The starting design is a 117-residue nanobody that sits against a mostly helical face of a probable molybdenum cofactor guanylyltransferase from Methanomicrobiaceae. Every structure and binding outcome here is a prediction, with no measured affinity behind it.

Target sequence: MKILMRSGIILAGGEARRAGGREKYFFSHCGATFISLLVSTLNEIVDEVIIVVRDTDQCHRFSEIAGVRVVPDRHKGRGPVGGIHAGVCEAEGDFLFAVACDMPCVSGDVIDYLFHAAEGFDAAIPRWENGMTEPLHAVYRRQALVRRFAGTEARSMRDLMSGLSVNYVDCDLLRRFDPELLTFTNINNEEDYIRLRAVYPEE

Starting nanobody: EVQLVESGGGLVQPGGSLTLSCAASGFTFSSYSMAWYRQAPGKKRELVAYISIKGITAYMKSVKGRFTISRDNAKNSVYLQMNSLRAEDTAVYYCAAGGGLGPPDYWGQGTLVTVSS

Here is the predicted structure of the unmutated complex.
């Protein structure tokens, strides 16, 4: 008998633009191909996968992908914070991996390491040398997010993270698992994905 | 029944060395990533060293170059070689296994390492 320990949350329904801040958000128009790639990798690492779409009208978009749950972001206008909130409400795992859907090249080894690094903390979040973070490629303790969402409304990922005990994981350390850090690569369309894989074939 | 049994802890002077061992049983050892964690009094438990199922290792910054994690799948064992020990390395050290199933599912009881002059 196994207890659900890990959830994967794919954010497929938010829109935000970087506006001179330290965080970046993407308008994610992700087709079934990118979602299927993410689901394929996540199924090797987590016990359930939840896809958060923009609204109820979008819930049918991925109905042909087996073994996932598709839920709407009921808190539109909050960017990825709303998407994470919607995922938290559905998730049963003790820890959640949250990822933007435009990162189809996620590394299972990087994800597994982040789950280990989250022990003893509320989150394990990759951080670059320049101080930029990857909060939409990170592990969060579910109960910490539940407590955080019961409190003061978070208007940004920075606000959300400020209420958490975070283990910031150096991206350079993660090169041990993914030398090119393809796990963080944002890809806008299938053509760019194909070109990337011509240079860096899948293992 | 899953068991992780740590050994090798003790009292050591600064600059000294210790080898921690962790014997595993009750699960398919080669299918799990393994890690050493430590918890000092009044502190949160933190990841010290990690080794993947493929043998790829990673370390927290303060121990990199001083500690070495290794595994022996034939003996169902994971090790932590600790060199150049410092007072701040004083903690209870835990062996943990947690491949693909979330945060480490299986924990040892811990072994105390005290670094004191």
């Amino acid at each position: 008998m196994k207890i659900l320990m890990r959830s994967g949350i794919i954010l497929a329904g938010g829109e935000a633009r970087r506006a001179g801040g330290r965080e970046k958000y993407f308008f994610s128009h992700c087709g079934a191909t990118f979602i299927s790639l993410l689901v394929s990798t996540l199924n090797e690492i987590v016990d359930e996968v939840i896809i958060v779409v923009r609204d109820t009208d979008q819930c049918h978009r991925f109905s042909e992908i087996a073994g996932v749950r598709v839920v709407p972001d009921r808190h539109k206008g909050r960017g990825p914070v709303g998407g994470i909130h919607a995922g938290v409400c559905e998730a049963e795992g003790d820890f959640l991996f949250a990822v933007a859907c435009d990162m189809p090249c996620v590394s299972g080894d990087v994800i597994d390491y982040l789950f280990h690094a989250a022990e003893g903390f509320d989150a394990a979040i990759p951080r670059w040398e320049n101080g930029m973070t990857e909060p939409l490629h990170a592990v969060y303790r579910r109960q910490a997010l539940v407590r955080r969402f019961a409190g003061t409304e978070a208007r940004s990922m920075r606000d959300l993270m400020s209420g958490l005990s975070v283990n910031y994981v150096d991206c350079d350390l993660l090169r041990r698992f993914d030398p090119e850090l393809l796990t963080f690569t944002n890809i806008n369309n299938e053509e760019d994905y194909i070109r990337l894989r011509a240079v860096y074939p899948e293992e | 029944e899953v068991q992780l049994v740590e050994s090798g802890g003790g009292l050591v002077q600064p600059g000294g060395s210790l080898t921690l061992s962790c014997a595993a049983s009750g699960f398919t050892f080669s299918s799990y990533s393994m890690a050493w964690y430590r918890q000092a009094p009044g502190k949160k438990r933190e990841l010290v060293a990690y080794i993947s199922i493929k043998g790829i290792t990673a370390y927290m910054k303060s121990v990199k170059g001083r500690f070495t994690i290794s595994r022996d799948n034939a003996k169902n064992s994971v090790y932590l070689q600790m060199n150049s020990l410092r007072a701040e390395d004083t903690a209870v050290y835990y062996c943990a296994a947690g491949g693909g199933l979330g945060p480490p599912d299986y924990w040892g009881q811990g072994t105390l390492v005290t670094v004191s002059s």

Numbering runs sequentially along each chain, and residues belong to the nanobody unless marked as the target's. Ser33 in CDR1, framework residues Tyr37 and Leu47, and Tyr50 in CDR2 gather around the target helix bearing Asp112, Tyr113 and His116. Ile56, Thr57 and Ala58 cover target Leu173, Arg176 and Phe177, while Lys54 and Lys61 form salt bridges with target Asp109 and Asp170. In CDR3, Pro103 rests on target Phe95 and Pro104 on target His116. Each round modifies the incumbent, meaning the best design so far, and is judged against it.

## Round 1: Ala35Leu/Gly102Tyr

Ala35 in CDR1 grazes target His116, and Gly102 in CDR3 grazes target Arg6 and Phe115. With both enlarged, the modelled interaction gets much weaker, and no reliable pose emerges. Crowding is plausible at either site.

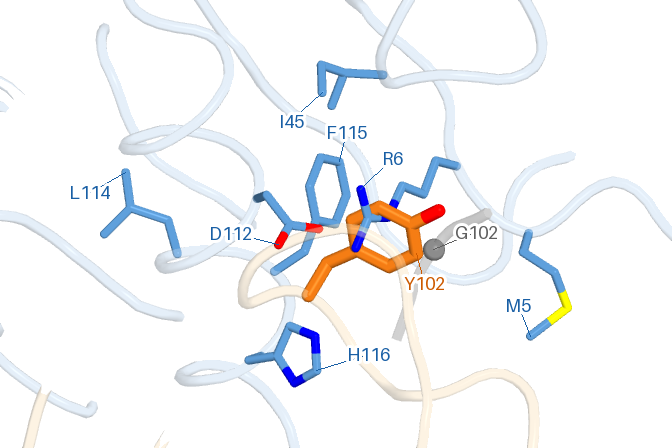
Gly102Tyr overlaid on the incumbent's pose near target Arg6, Phe115 and His116, with the old residue gray, the new orange and the target blue. Dashes in these pictures mark polar contacts in a single prediction; the text goes by what most predictions agree on, which may be fewer bonds.

## Round 2: Tyr50His/Tyr59Phe

In CDR2, Tyr50 hydrogen-bonds to target Asp112 and lies against target Tyr113, His116 and Phe177, whereas Tyr59 only brushes target Leu173. The pair weakens the modelled interaction sharply, leaving the placement uncertain. Tyr50 has more to lose, making it the likelier cause.

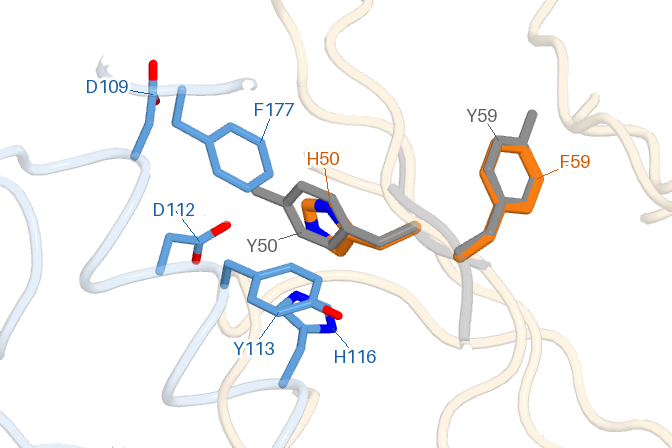
Tyr50His/Tyr59Phe overlaid near target Asp112, Tyr113, His116 and Phe177.

## Round 3: Ala35Asn/Gly102Phe

The alanine near target His116 becomes polar, and the glycine near target Arg6 and Phe115 becomes aromatic. Predicted binding is far weaker, without a dependable pose. Asparagine may fit poorly in the space a methyl group occupied, though this pair cannot establish that.

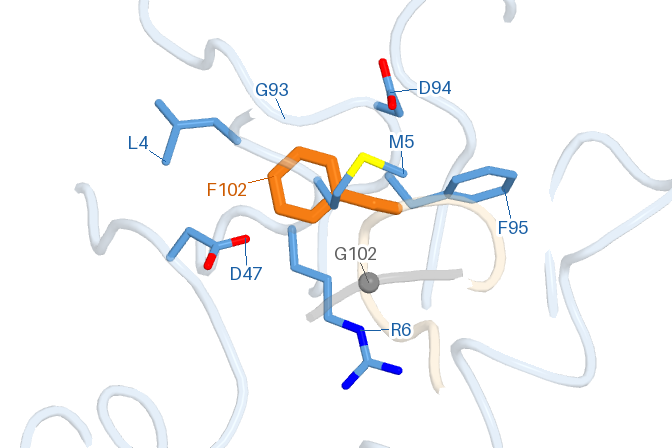
Gly102Phe overlaid near target Leu4, Arg6 and Phe95.

## Round 4: Gly102Asp/Pro103Trp

These substitutions replace the lightly contacting Gly102 and the proline resting on target Phe95. The modelled interaction weakens greatly, and the nanobody finds no convincing position. Charge, bulk and backbone flexibility all change together, so the cause stays open.

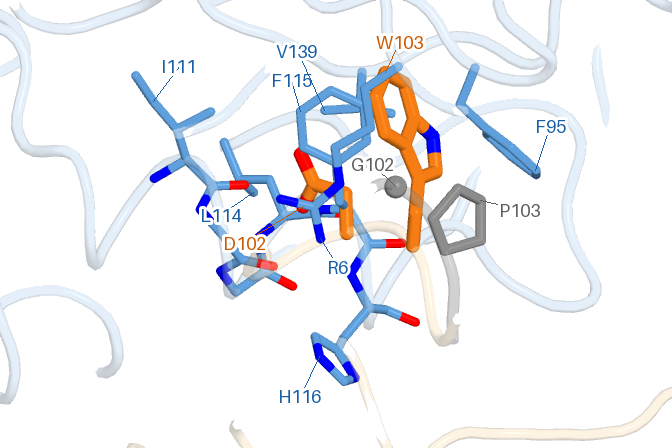
Gly102Asp/Pro103Trp overlaid near target Arg6, Phe95 and Phe115.

## Round 5: Gly98Lys/Leu101Thr

In CDR3, Gly98 skims target Arg6, Asp112 and His116, and Leu101 skims target Arg6 and Ile45. A much weaker modelled interaction follows, with no trustworthy pose. Position 98 may lack room for a long side chain.

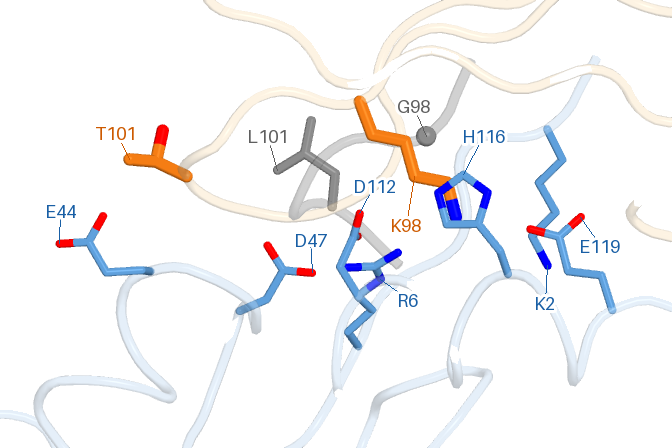
Gly98Lys/Leu101Thr with target Arg6, Asp112 and His116.

## Round 6: Ala97Thr/Gly102Phe

Ala97, at the base of CDR3, has no consistent target contact, and Gly102 sits at the edge of target Arg6 and Phe115. The modelled interaction gets much stronger, and this variant becomes the incumbent.

The nanobody shifts: Thr97 brushes target His116, Phe102 brushes target Ile3 and Leu4, and Val2 and Ala35 settle against target Ile3 and His116, respectively. Since neither new side chain touches much, the benefit may come from reseating the binder.

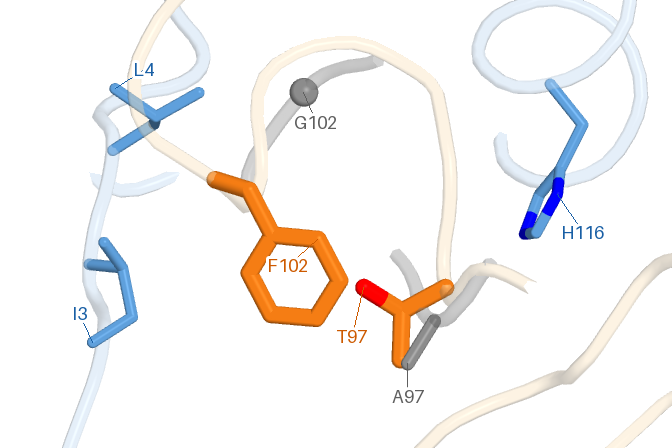
Ala97Thr/Gly102Phe near target Ile3, Leu4 and His116, with the previous binder overlaid on the new pose.

## Round 7: Ile56Trp/Phe102Met

Ile56 in CDR2 lies against target Arg176 and Phe177, while Phe102 lightly meets target Ile3 and Leu4. Replacing both leaves predicted binding much weaker and the pose unresolved. Tryptophan may be too bulky for the patch that isoleucine fits.

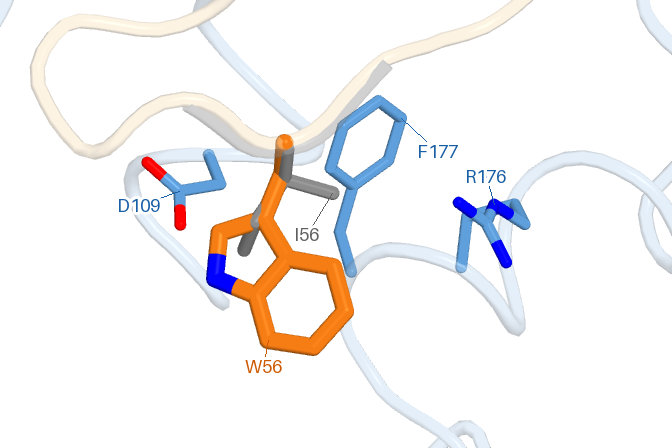
Ile56Trp overlaid near target Asp109, Arg176 and Phe177.

## Round 8: Pro103Arg

In the incumbent's pose, Pro103 rests on target Leu4. Arginine makes the modelled interaction far weaker. It only grazes target Asp47, and the binder moves, losing Val2's contact with target Ile3 and a salt bridge from Arg45 to target Glu119. Proline may help shape this version of the loop.

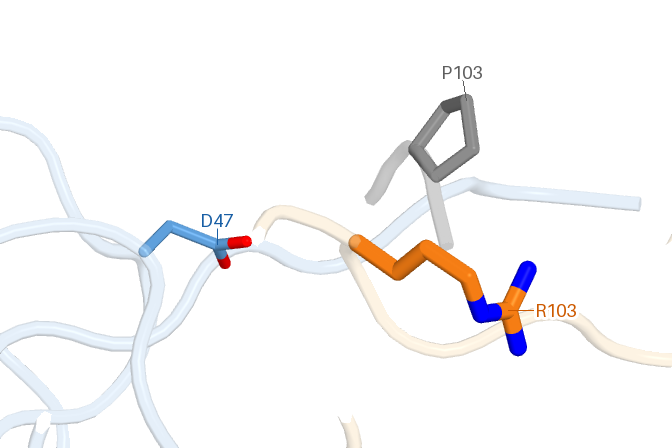
Pro103Arg beside target Asp47.

## Round 9: Phe102Ser/Pro103Ile

Phe102 brushes target Ile3 and Leu4, and Pro103 leans on the latter. The modelled interaction is essentially unchanged, so the incumbent stays. Ser102 just reaches target Leu4, Ile103 has no lasting contact, and Val2 leaves target Ile3. The aromatic ring therefore seems dispensable, at least in this combination.

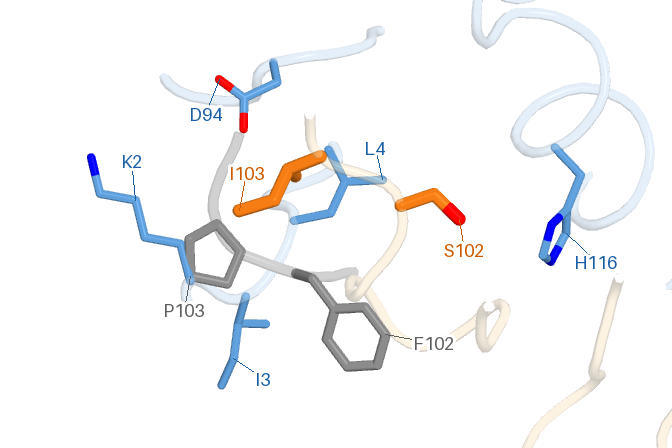
Phe102Ser/Pro103Ile near target Ile3 and Leu4.

## Round 10: Asp105Ser

Asp105 in CDR3 makes no persistent contact with the target. With serine there, the modelled interaction gets stronger, and the substitution is carried forward.

The contacts do not explain why: Ser105 also lacks a partner, and the Val2 packing and Arg45 salt bridge disappear. Removing a negative charge might help against a target face with many acidic residues.

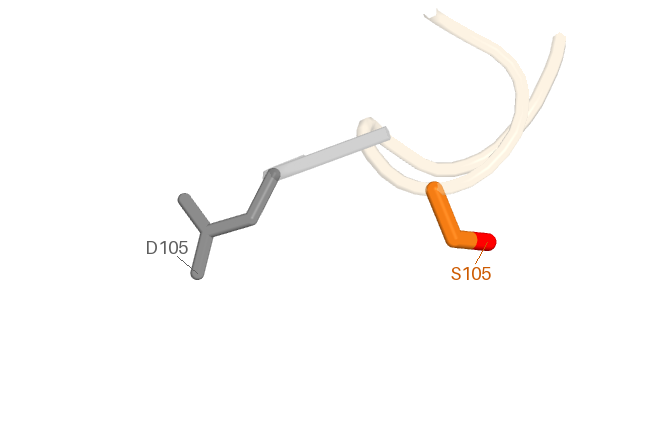
Asp105Ser, with no target residue close enough to draw.

## Round 11: Thr97Ala

This reversion trims the threonine that lightly touches target His116. The modelled interaction becomes much weaker. Ala97 still grazes that histidine, but the pose shifts. The single substitution shows that Thr97 matters in this background, perhaps because its branched side chain braces the base of CDR3.

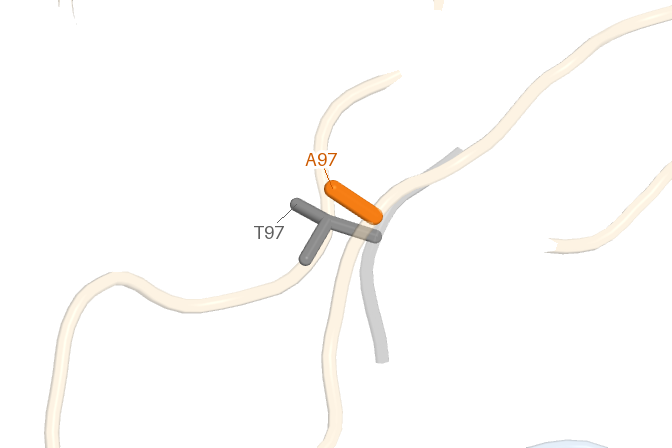
Thr97Ala, with no target residue within drawing range.

## Round 12: Leu101Ala/Pro103Arg

Leu101 now lies against target Arg6, and Pro103 against target Ile3. Changing both weakens the modelled interaction. Ala101 and Arg103 merely skim target Glu44 and Asp47, respectively. Tyr37 gains packing against target His116 and Lys54 pairs with target Glu203, apparently too little to offset the lost loop packing.

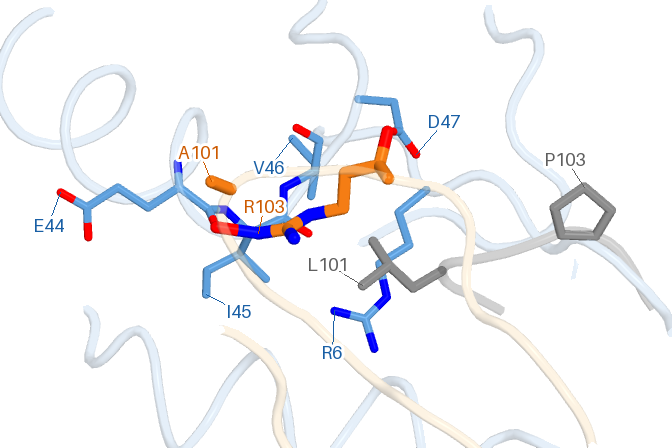
Leu101Ala/Pro103Arg near target Arg6, Glu44 and Asp47.

## Round 13: Gly100Ile/Leu101Val

Gly100 in CDR3 has glancing contacts with target Met5, Phe95 and Glu119, while Leu101 rests on target Arg6. Predicted binding comes out weaker. Ile100 brushes target Ile3, Val101 sits on target Leu4, and Lys61 loses its salt bridge to target Asp170. Two adjacent beta-branched residues may restrict the loop awkwardly.

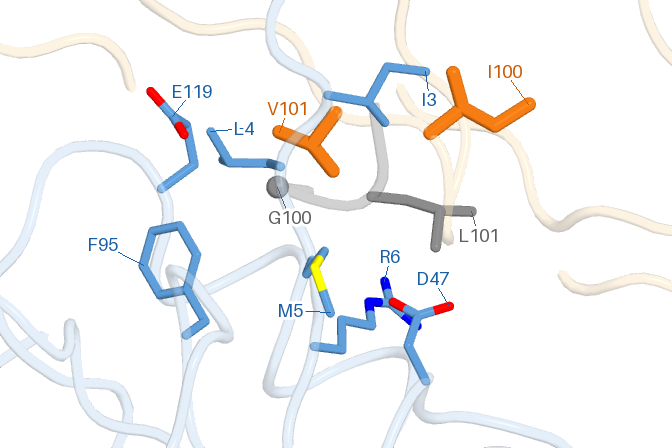
Gly100Ile/Leu101Val with target Ile3, Leu4, Met5 and Arg6.

## Round 14: Pro103Arg

Arginine replaces the proline lying on target Ile3, this time as a single substitution in the Ser105 background. The modelled interaction is far weaker, and no pose is reliable. Removing Asp105 is evidently not enough to accommodate it.

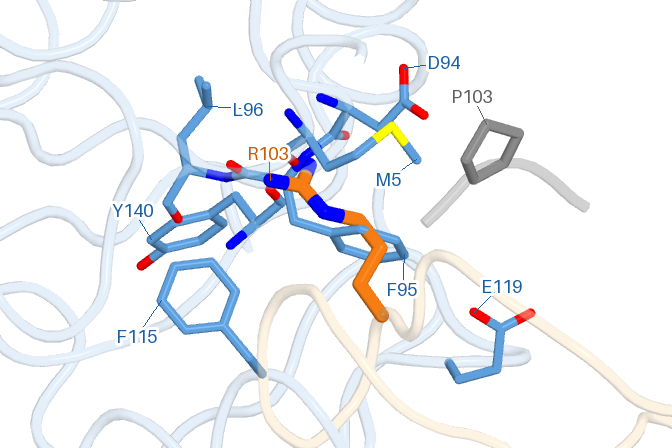
Pro103Arg overlaid near target Met5, Phe95 and Glu119.

## Round 15: Gly98Phe/Leu101Ala

Gly98 just reaches target Arg6 and His116, and Leu101 leans on that same arginine. These substitutions greatly weaken predicted binding and leave no clear pose. As in round 5, bulk at position 98 is suspect, but both rounds also remove Leu101.

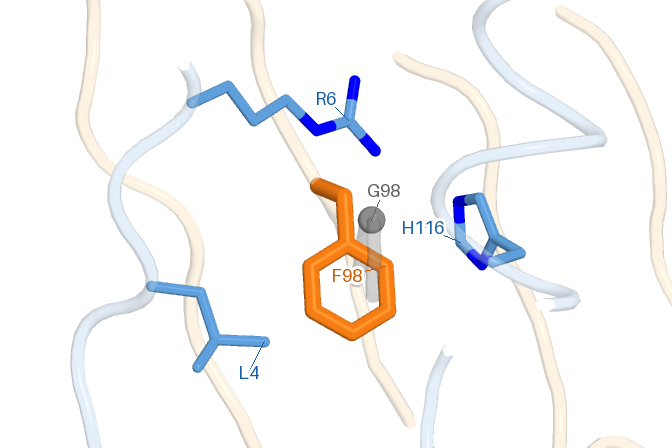
Gly98Phe with target Leu4, Arg6 and His116.

## Round 16: Phe102Gly/Pro103Arg

Phe102 has no stable target contact in the incumbent, while Pro103 rests on target Ile3. The modelled interaction gets stronger, giving a new incumbent.

Gly102 makes a backbone hydrogen bond to target Asp47, and Arg103 brushes target Ile3, Leu4 and Asp47. Elsewhere, Tyr37 and Lys44 gain packing against target His116 and Phe121, and Thr57 adds a hydrogen bond to target Arg176. Every Arg103 variant retaining Phe102 loses ground, so glycine's flexibility may let the loop accommodate arginine. The glycine reversion is not tested alone.

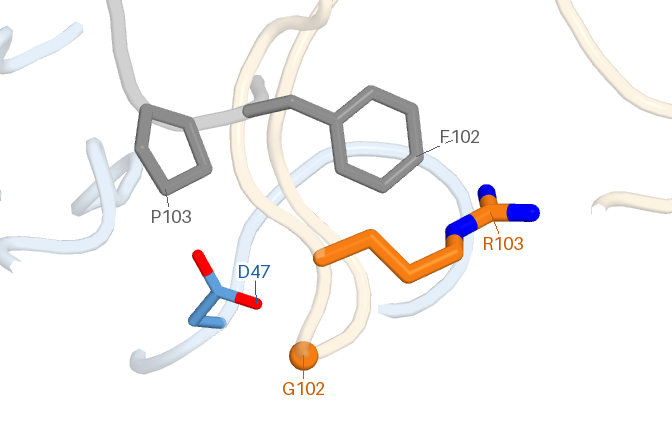
Phe102Gly/Pro103Arg beside target Asp47.

## Round 17: Ser33His/Gly99Gln

Ser33 hydrogen-bonds to target Asp112 and His116, and the backbone of CDR3's Gly99 bonds to target Arg6. Enlarging both makes the modelled interaction much weaker, with no credible placement. These close polar contacts probably depend on small residues, though either substitution could be responsible.

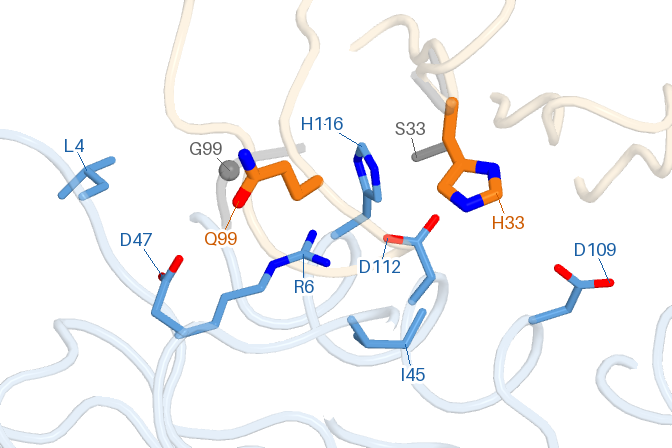
Ser33His/Gly99Gln overlaid near target Arg6, Asp112 and His116.

## Round 18: Tyr50Thr

Tyr50 hydrogen-bonds to target Asp112 and nestles among target Asp112, Tyr113, His116 and Phe177. Threonine gives a far weaker modelled interaction and no settled pose. It keeps a hydroxyl but presumably lacks the reach and broad surface of tyrosine, which also fits the result with the smaller histidine in round 2.

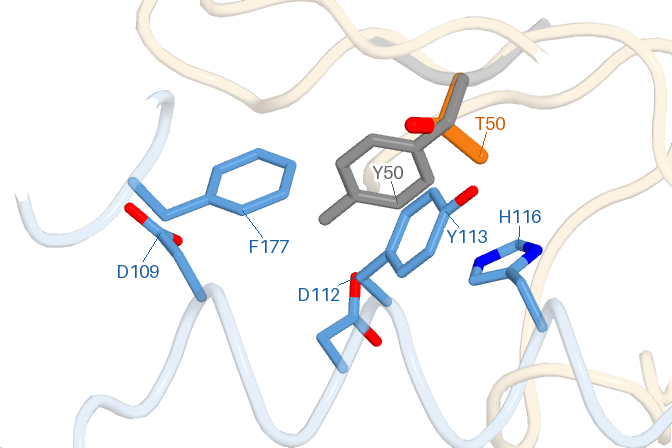
Tyr50Thr overlaid near target Asp112, Tyr113, His116 and Phe177.

## What this target wants

The best design overall is the round 16 variant, which differs from the start by Ala97Thr/Pro103Arg/Asp105Ser. Its modelled interaction is much stronger than the start's, and its interface is confidently predicted.

Final nanobody: EVQLVESGGGLVQPGGSLTLSCAASGFTFSSYSMAWYRQAPGKKRELVAYISIKGITAYMKSVKGRFTISRDNAKNSVYLQMNSLRAEDTAVYYCATGGGLGRPSYWGQGTLVTVSS

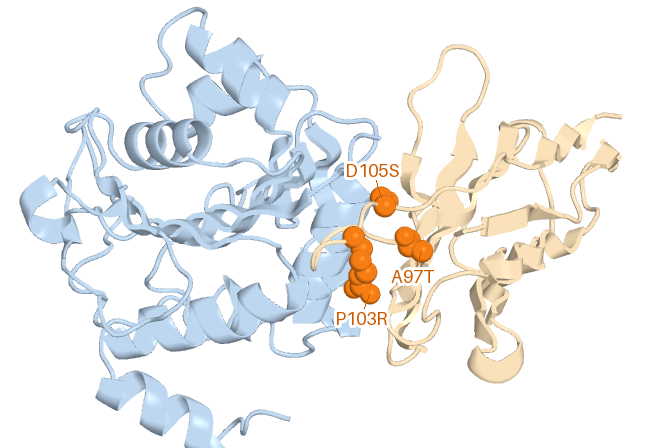
The whole final complex, with the target pale blue, the nanobody pale orange and the Ala97Thr/Pro103Arg/Asp105Ser side chains as orange spheres.

The predictions favor a core built around target Asp112, Tyr113 and His116: a small hydrogen-bonding Ser33, tyrosines at 37 and 50 that both pack and hydrogen-bond, and a hydrophobic Leu47. Beside it, compact nonpolar Ile56 and Ala58 cover target Phe177, Thr57 bonds to target Arg176, and Lys61 pairs with target Asp170. Of these positions, only 50 is tested alone.

In CDR3, they favor threonine over alanine at 97 and serine over aspartate at 105, despite little direct contact. Glycines at 99 and 102 offer their backbones to target Arg6 and Asp47, while Leu101 supplies hydrophobic packing against target Glu44 and Ile45.

The predictions argue against shortening Tyr50 or placing Arg103 next to Phe102. With less certainty, because the evidence comes from paired substitutions, they also discourage trimming Leu101 or adding bulk at 33, 35, 56 and 98 through 100.